# Mutating an antibody Fv against a winged helix protein

Target sequence: MSERVKIRLYILLTLYVYRELSFMGIYKILNGRFKLTKGRLDYHLKQLCQEGLLTYRKSFPFLDGSRVKYRITQKGIDEITEIRNMIEVHIGDFDNEH

Starting Fv: VH: QVQLQESGAEVMKPGASVKISCKATGYVFTLYFMEWVKQRPGHGLEWIGEINPLFGHPYYNEKFKGKATFTADTSSNTAYMQLSSLTSEDSAVYYCARLSSGLNYWGQGTTLTVSS VL: DIELTQSPATLSVTPGDSVSLSCRASQSILDQLHWYQQKSHESPRLLIKYASELASGIPSRFSGSGSGTDFTLSINSVETEDFGMYFCQQSLQFPFTFGGGTKLEIK

Folding the sequences together gives this model.
Amino acid sequence: MSERVKIRLYILLTLYVYRELSFMGIYKILNGRFKLTKGRLDYHLKQLCQEGLLTYRKSFPFLDGSRVKYRITQKGIDEITEIRNMIEVHIGDFDNEH
Amino acid sequence: QVQLQESGAEVMKPGASVKISCKATGYVFTLYFMEWVKQRPGHGLEWIGEINPLFGHPYYNEKFKGKATFTADTSSNTAYMQLSSLTSEDSAVYYCARLSSGLNYWGQGTTLTVSS
Amino acid sequence: DIELTQSPATLSVTPGDSVSLSCRASQSILDQLHWYQQKSHESPRLLIKYASELASGIPSRFSGSGSGTDFTLSINSVETEDFGMYFCQQSLQFPFTFGGGTKLEIK
């Protein structure tokens, strides 16, 4: 699995759990797992928004200095749900064999 | 086969509270968000909000904050919506619906009548 | 809130006619638009997901098109079982919102 695909998946999973985060919120969570520049993260977030997997809104100024909040869309949730459903089906097949 | 079974019709007095249940069968309950929708004659369909049953995280339409409360019980695969401080404006049919590529499965609806 | 405007409000047709129903969004929702059918005394049923994808078990006479702000549900050769209400719904942003509906009725 390419690093691009892993970073993308972790962004979606992070926003699936938290639902909405600022740019810096995402950066701090992912930077602990990946060596990401802010420019690389910005690129991935823009791509995910173009694909309709994320959306964003302008946040009034504040807390962490970020003016943009990102949210996972239904389409983004669908991508994660399909992956998780495949895992659950596979685990179920394993249990039946044992 | 996916099924969402809601609790039965309710007749309530103003100021009371009611709790509507939605029992899910035929799929992994914690894998999909559960949505709640209100339908009144002449007012169409209104999204109340959703809950992530895996984490118990609800999100409410601002219009329904303070009115609706969502919970989920993963041991019984049942989602709940409580409506508080009932008024005649709360008289409606209430649906639960599973979120996956749209609202792809719906409960049968729970009719709530609020009258004095 | 993203407002969805459906037109016409009522569409009277004879079985065998082909029809188109319109849904317009107050701002771009990309392809995050879904269509539902609701017959009298029934729950809504998903027809079209993501503007143009046919939902499971839905007859091929139903189709959807559009993106951005203008969306169309088409029924090729209406059957008697198709009469009822049709709603569009957007899922790009919270709160999710529904159109006011189009009633498809027998002429």
């Amino acid at each position: 699995m390419s690093e691009r695909v892993k970073i993308r998946l972790y962004i979606l999973l992070t926003l699936y759990v938290y639902r909405e985060l600022s740019f810096m919120g995402i950066y701090k969570i992912l930077n602990g797992r990946f060596k990401l520049t802010k420019g690389r993260l910005d690129y991935h977030l823009k791509q995910l928004c173009q694909e309709g997997l994320l959306t964003y809104r302008k946040s009034f100024p504040f807390l962490d200095g970020s003016r943009v909040k990102y949210r996972i869309t239904q389409k983004g949730i669908d991508e994660i749900t399909e992956i998780r459903n495949m895992i659950e089906v596979h685990i179920g097949d394993f249990d039946n064999e044992h | 086969q996916v099924q969402l079974q809601e609790s039965g019709a309710e007749v309530m007095k103003p100021g009371a509270s009611v709790k509507i249940s939605c029992k899910a069968t035929g799929y992994v309950f914690t894998l999909y968000f559960m949505e709640w929708v209100k339908q009144r004659p002449g007012h169409g369909l209104e999204w109340i909000g959703e809950i992530n049953p895996l984490f118990g995280h609800p999100y409410y339409n601002e219009k329904f904050k303070g009115k609706a409360t969502f919970t989920a019980d993963t041991s019984s695969n049942t989602a709940y919506m409580q409506l508080s401080s009932l008024t005649s404006e709360d008289s409606a049919v209430y649906y639960c619906a599973r979120l996956s590529s749209g609202l792809n499965y719906w409960g049968q609806g729970t009719t709530l009548t609020v009258s004095s | 809130d993203i407002e969805l405007t459906q037109s016409p409000a009522t569409l009277s047709v004879t079985p065998g006619d082909s029809v188109s129903l319109s849904c317009r969004a107050s701002q771009s929702i990309l392809d995050q638009l879904h269509w539902y059918q609701q017959k009298s005394h029934e729950s809504p049923r998903l027809l079209i997901k993501y503007a143009s994808e046919l939902a499971s078990g839905i007859p091929s006479r139903f189709s959807g098109s559009g993106s951005g702000t203008d969306f169309t549900l088409s029924i090729n050769s209406v059957e008697t079982e198709d009469f009822g209400m049709y709603f569009c719904q957007q899922s790009l942003q919270f709160p999710f919102t529904f159109g006011g509906g189009t009633k498809l009725e027998i002429k």

The target is a winged helix DNA-binding domain-containing protein from Candidatus Marsarchaeota group 2. The site centers on its helical stretch from Gln74 to Glu88, flanked by a patch of Tyr16, Val17, Arg19 and Arg71 and an edge around Cys49 and Gly52.

Numbering is sequential along each chain, and antibody residues are always marked heavy or light. Every structure and every change in binding here is a prediction, not a measurement. Each step is compared with the reference, meaning the best design so far.

## CDR-H1 and the light-chain rim

Step 1 combines heavy Leu31Tyr with light Leu92Phe. Heavy Leu31 rests against target Thr81 and Arg84, while light Leu92 only grazes target Thr55 and Thr73. The variant looks like a worse predicted binder than the reference and is dropped. The complex cannot be modelled confidently, so contacts offer no explanation.

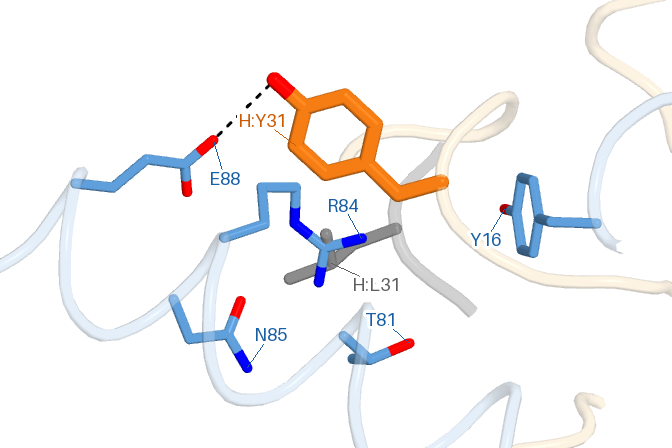
Heavy Leu31Tyr, with the old side chain gray, the new one orange, and target Tyr16, Thr81, Arg84, Asn85 and Glu88 blue. These views use one predicted model apiece and draw its polar contacts as dashes; only those that persist from model to model count as bonds in the text.

Step 2 tries heavy Phe33Arg and light Leu30Gly. Heavy Phe33 lies against target Tyr16, Arg19 and Ile77, and light Leu30 brushes target Cys49 and Gly52. Computed binding is weaker than that of the reference, which stays. No reliable structure emerges, though an arginine near target Arg19 could plausibly replace packing with repulsion.

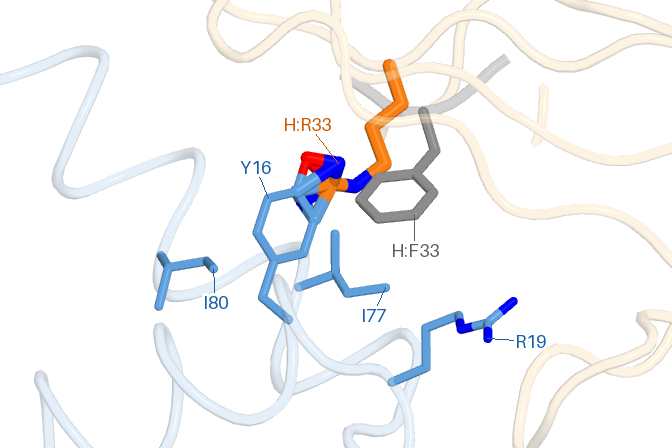
Heavy Phe33Arg with target Tyr16, Arg19, Ile77 and Ile80.

## The CDR3 loops and their neighbors

Step 3 makes heavy Ser100Phe and light Phe96Tyr. Heavy Ser100 hardly reaches target Gln74 and Asp78, and light Phe96 has no consistent target contact. With these mutations, predicted binding appears greatly enhanced, and the variant becomes the reference.

Heavy Phe100 now lies across target Asp78, Thr81 and Glu82, and light Tyr96 hydrogen-bonds to target Arg19. Probably the ring covers helix surface that serine left open, while the added hydroxyl reaches a polar partner, but their contributions cannot be separated. Elsewhere, the heavy Thr30 backbone bonds to target Arg84, and heavy Leu99 reaches target Ile77. Heavy Tyr59 trades target Arg71 for Arg19, which heavy Phe33 releases.

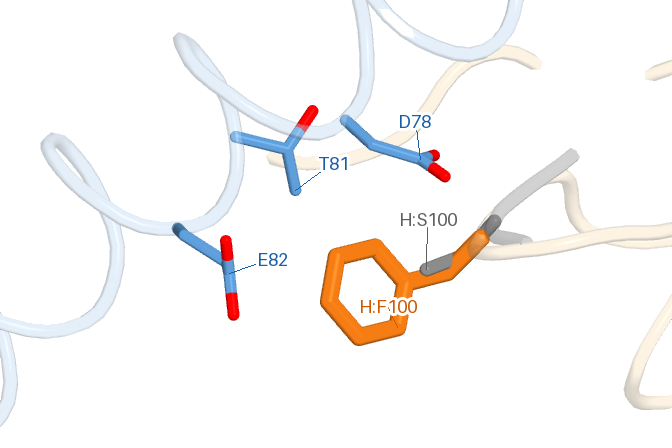
Heavy Ser100Phe with target Asp78, Thr81 and Glu82.

Step 4 pairs heavy Val28Asp with heavy Asn52Arg. The old residues lightly touch target Glu88 and Tyr16, respectively. Honestly, the mutant looks like a setback in the prediction, and it is dropped. Heavy Arg52 bonds to the backbone of target Tyr16 and Val17, but heavy Asp28 sits near target Glu88, and light Tyr96 loses its hydrogen bond. Repulsion between the acids may outweigh the new bonds.

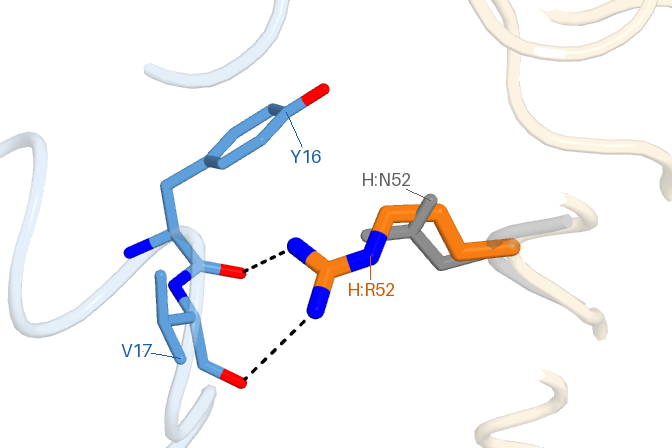
Heavy Asn52Arg with target Tyr16 and Val17.

Step 5 introduces light Ser91Asp and light Leu92Gly. Light Ser91 sits against target Gln74, and light Leu92 skims target Thr55 and Thr73. The modelled variant seems to bind far less strongly than the reference, so neither mutation stays. Its placement is uncertain, but a partly buried charge or a more flexible loop could be responsible.

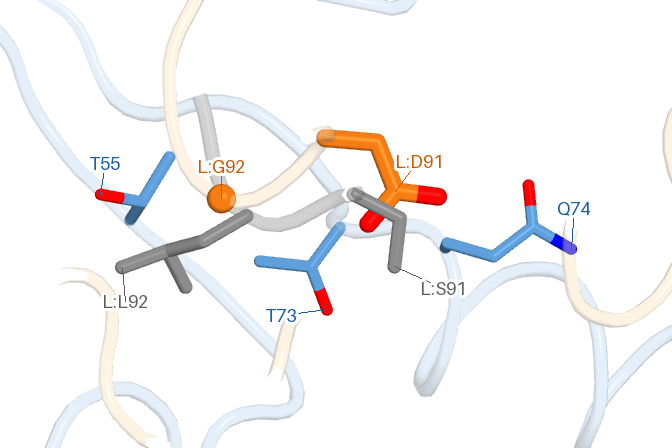
Light Ser91Asp and Leu92Gly with target Thr55, Thr73 and Gln74.

## The CDR1 and CDR2 loops

Step 6 tests heavy His57Gln and light Leu30Gln. Heavy His57 grazes target Val17, as light Leu30 does target Cys49 and Gly52. The variant looks like neither a better nor a worse predicted binder, and the reference stands. Heavy Gln57 has no steady partner and light Gln30 remains peripheral, which may explain the indifference. New bonds from light Tyr50 and Ser91 to the target backbone bring no evident gain.

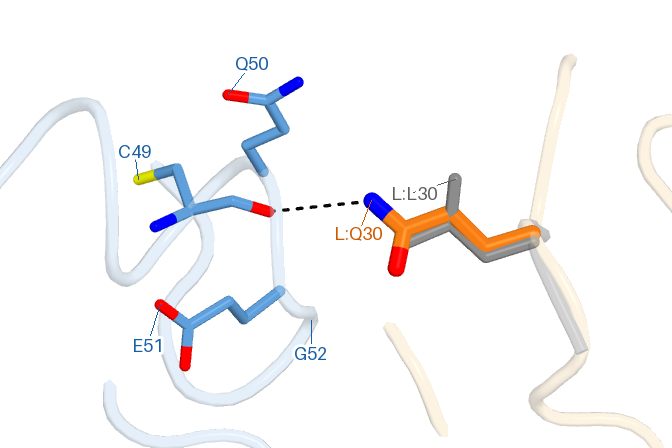
Light Leu30Gln with target Cys49, Gln50, Glu51 and Gly52.

Step 7 combines heavy Leu31Glu with light His34Ser. In this reference, heavy Leu31 leans on target Arg84 and Asn85, and light His34 just reaches target Gln74. Computed binding is far weaker than that of the reference, and both are discarded. Heavy Glu31 still meets target Arg84 but comes close to target Glu88, and heavy Leu99 loses target Ile77. Light Ser34 keeps a marginal contact. Charge repulsion is a likely contributor, though removing the histidine might also loosen support for nearby loops.

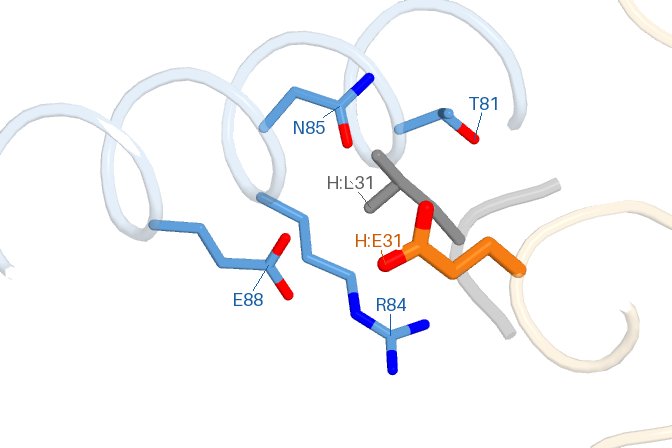
Heavy Leu31Glu with target Thr81, Arg84, Asn85 and Glu88.

Step 8 makes heavy Leu54Gln and light Tyr50Gln. Heavy Leu54 brushes target Arg84, while light Tyr50 lies against target Lys75 and hydrogen-bonds to target Asp78. With this pair, predicted binding appears unaffected, and the reference stays. Heavy Gln54 bonds to target Arg84, and heavy Tyr32 to target Asn85. However, light Gln50 scarcely reaches target Asp78, and light Asp31 loses its salt bridge to target Lys75. The gains and losses may cancel.

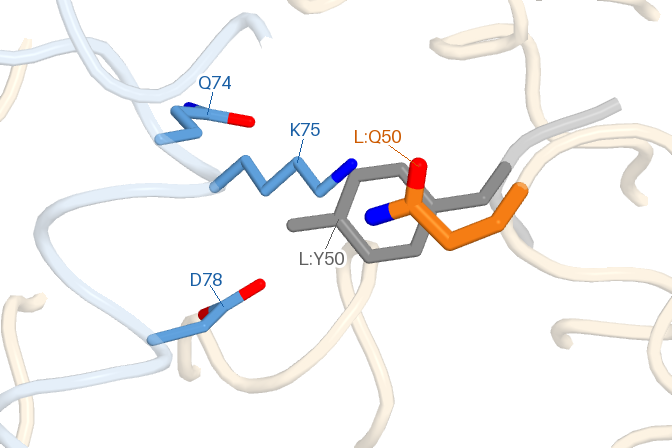
Light Tyr50Gln with target Gln74, Lys75 and Asp78.

Step 9 tries heavy Leu31Phe and light His34Gly, again replacing the leucine on target Arg84 and Asn85 and the histidine near target Gln74. The mutant looks like a loss in predicted binding and is dropped. Heavy Phe31 covers target Arg84, Asn85 and Glu88, and its backbone bonds to target Thr81, while light Gly34 has no stable contact. Since the ring adds contacts, the missing histidine is a reasonable suspect, although it is never tested alone.

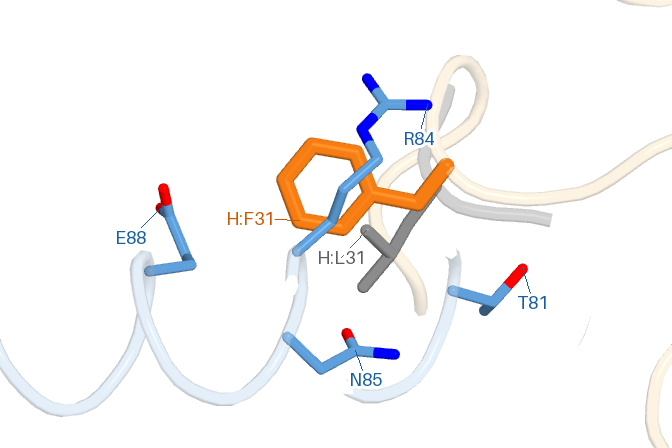
Heavy Leu31Phe with target Thr81, Arg84, Asn85 and Glu88.

## Around target Gln74

Step 10 pairs heavy Gly102Thr with light Ser91Gln. Both old residues meet target Gln74, the glycine only faintly. It seems that the modelled variant binds much less strongly than the reference, which is retained. Neither new residue holds a target contact, and the Fv shifts. Heavy Thr30, Tyr32 and Leu99 lose target Arg84, Thr81 and Ile77, respectively. There may be too little room here for larger side chains.

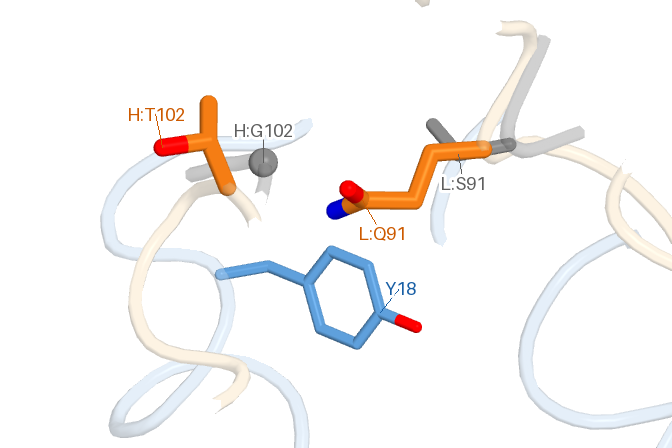
Light Ser91Gln and heavy Gly102Thr with target Tyr18, the old binder overlaid on the new pose.

Step 11 introduces heavy Leu54Phe and heavy Leu99Glu. Heavy Leu54 skims target Arg84, and heavy Leu99 rests on target Gln74 and Ile77. The variant looks like a worse predicted binder than the reference and is set aside. Heavy Phe54 now presses against target Arg84. Heavy Glu99 hydrogen-bonds to target Gln74, but gives up target Ile77 and puts a negative charge beside target Asp78. That repulsion probably costs more than the bond returns.

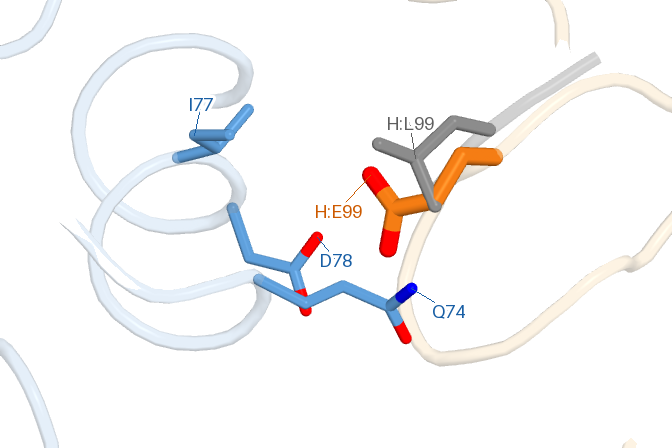
Heavy Leu99Glu with target Gln74, Ile77 and Asp78.

## The patch at target Tyr16 and Arg19

Step 12 tests heavy Phe33His and heavy Tyr59Phe. Heavy Phe33 contacts target Tyr16 and Ile77, and heavy Tyr59 lies against target Arg19. Computed binding is on par with that of the reference, so neither is adopted. Heavy His33 keeps target Tyr16 and heavy Phe59 keeps target Arg19, suggesting that other rings can serve. Light Tyr96 loses its bond to target Arg19, so that bond may be dispensable.

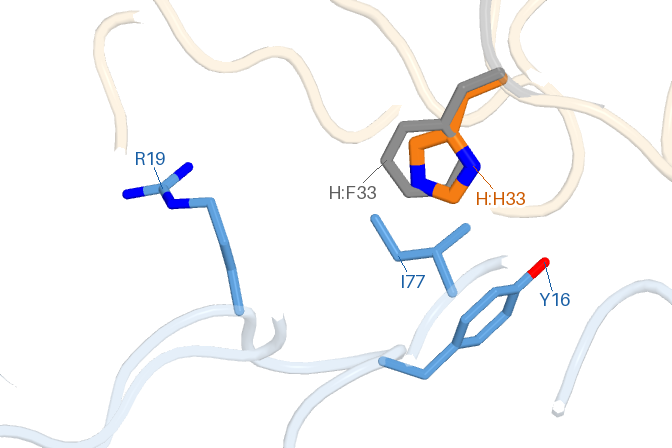
Heavy Phe33His with target Tyr16, Arg19 and Ile77.

Step 13 makes heavy Tyr59Asn and light Leu92Met, replacing the ring on target Arg19 and the leucine near target Thr55 and Thr73. In their presence, predicted binding appears diminished, and the reference stands. Both new residues keep the same partners, so the contacts do not explain the loss. Asparagine may simply cover an arginine less well than a ring does.

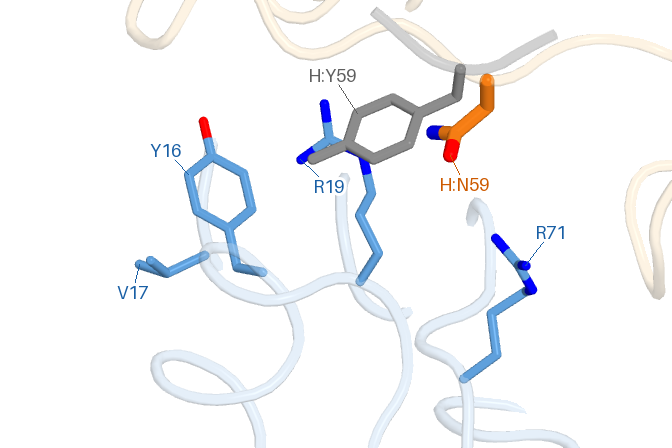
Heavy Tyr59Asn with target Tyr16, Val17, Arg19 and Arg71.

## The central helix and its flanks

Step 14 combines heavy Leu99Asn with light Leu30Gln. Heavy Leu99 sits on target Gln74 and Ile77, and light Leu30 grazes target Cys49 and Gly52. Honestly, this mutant looks like an improvement in predicted binding, and it becomes the reference.

Heavy Asn99 lies against target Gln74 and hydrogen-bonds to it, while light Gln30 bonds to the backbone of target Cys49. A neutral amide plausibly offers the bond that heavy Glu99 made without repelling target Asp78. Light Leu30Gln was part of a neutral pair in step 6, but lacked its backbone bond there, so either mutation could contribute.

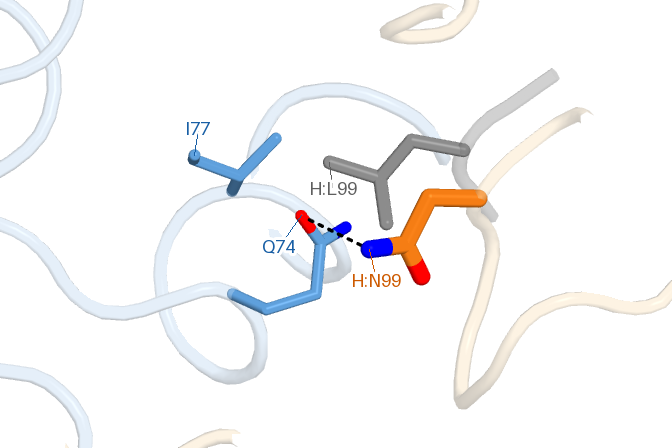
Heavy Leu99Asn with target Gln74 and Ile77.

Step 15 tries heavy Leu31Tyr and heavy Phe55Leu. Heavy Leu31 now rests on target Arg84 and bonds through its backbone to target Thr81, while heavy Phe55 covers target Tyr16 and Val17. The modelled variant seems to bind about as strongly as the reference and is not kept. Heavy Tyr31 adds target Asn85, and heavy Tyr32 and Asn52 gain hydrogen bonds, but heavy Leu55 loses target Val17. This may be an even trade.

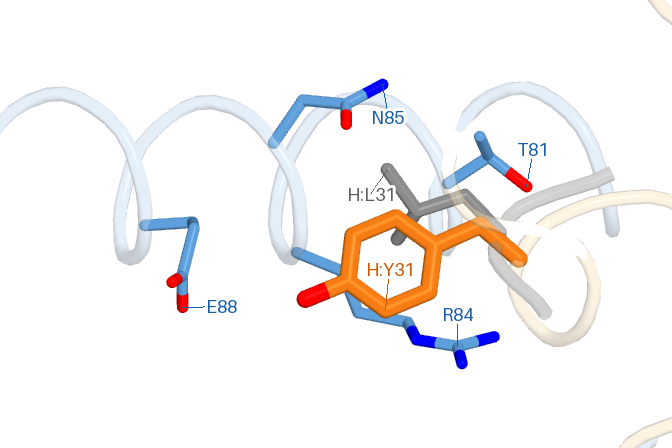
Heavy Leu31Tyr with target Thr81, Arg84, Asn85 and Glu88.

## The whole interface

The best design comes from step 14 and carries heavy Leu99Asn and Ser100Phe with light Leu30Gln and Phe96Tyr. It is predicted to bind far better than the start, with moderate confidence in the modelled interface.

Final Fv: VH: QVQLQESGAEVMKPGASVKISCKATGYVFTLYFMEWVKQRPGHGLEWIGEINPLFGHPYYNEKFKGKATFTADTSSNTAYMQLSSLTSEDSAVYYCARNFSGLNYWGQGTTLTVSS VL: DIELTQSPATLSVTPGDSVSLSCRASQSIQDQLHWYQQKSHESPRLLIKYASELASGIPSRFSGSGSGTDFTLSINSVETEDFGMYFCQQSLQFPYTFGGGTKLEIK

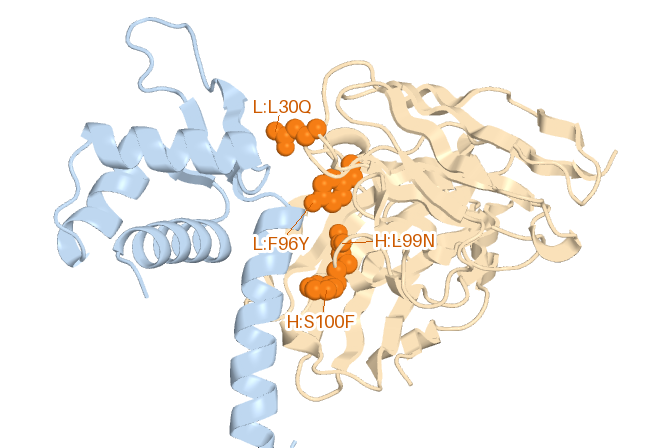
The final complex, with the target pale blue, the Fv pale orange and the mutated side chains as orange spheres.

Along the central helix, the predictions favor an aromatic at heavy 100 over target Asp78, Thr81 and Glu82, and a neutral amide at heavy 99 facing target Gln74. Heavy Ser101 and light Tyr50 hydrogen-bond to target Asp78, light Asp31 pairs with target Lys75, and uncharged residues at heavy 31 and 54 meet target Arg84.

On the flanks, they favor rings at heavy 33 and 59 and light 94 around target Tyr16 and Arg19, with heavy Glu50 supplying a salt bridge to that arginine. Light Gln30 and Gln32 offer amides to the target backbone at Cys49 and Gly52.

They disfavor acids at heavy 28, 31 and 99, near target Glu88 or Asp78, and arginine at heavy 33. Light Ser91 and heavy Gly102 seem best left small, and every variant replacing light His34 or Leu92 fares worse. Because all mutations come in pairs, each of these single-position preferences remains an inference.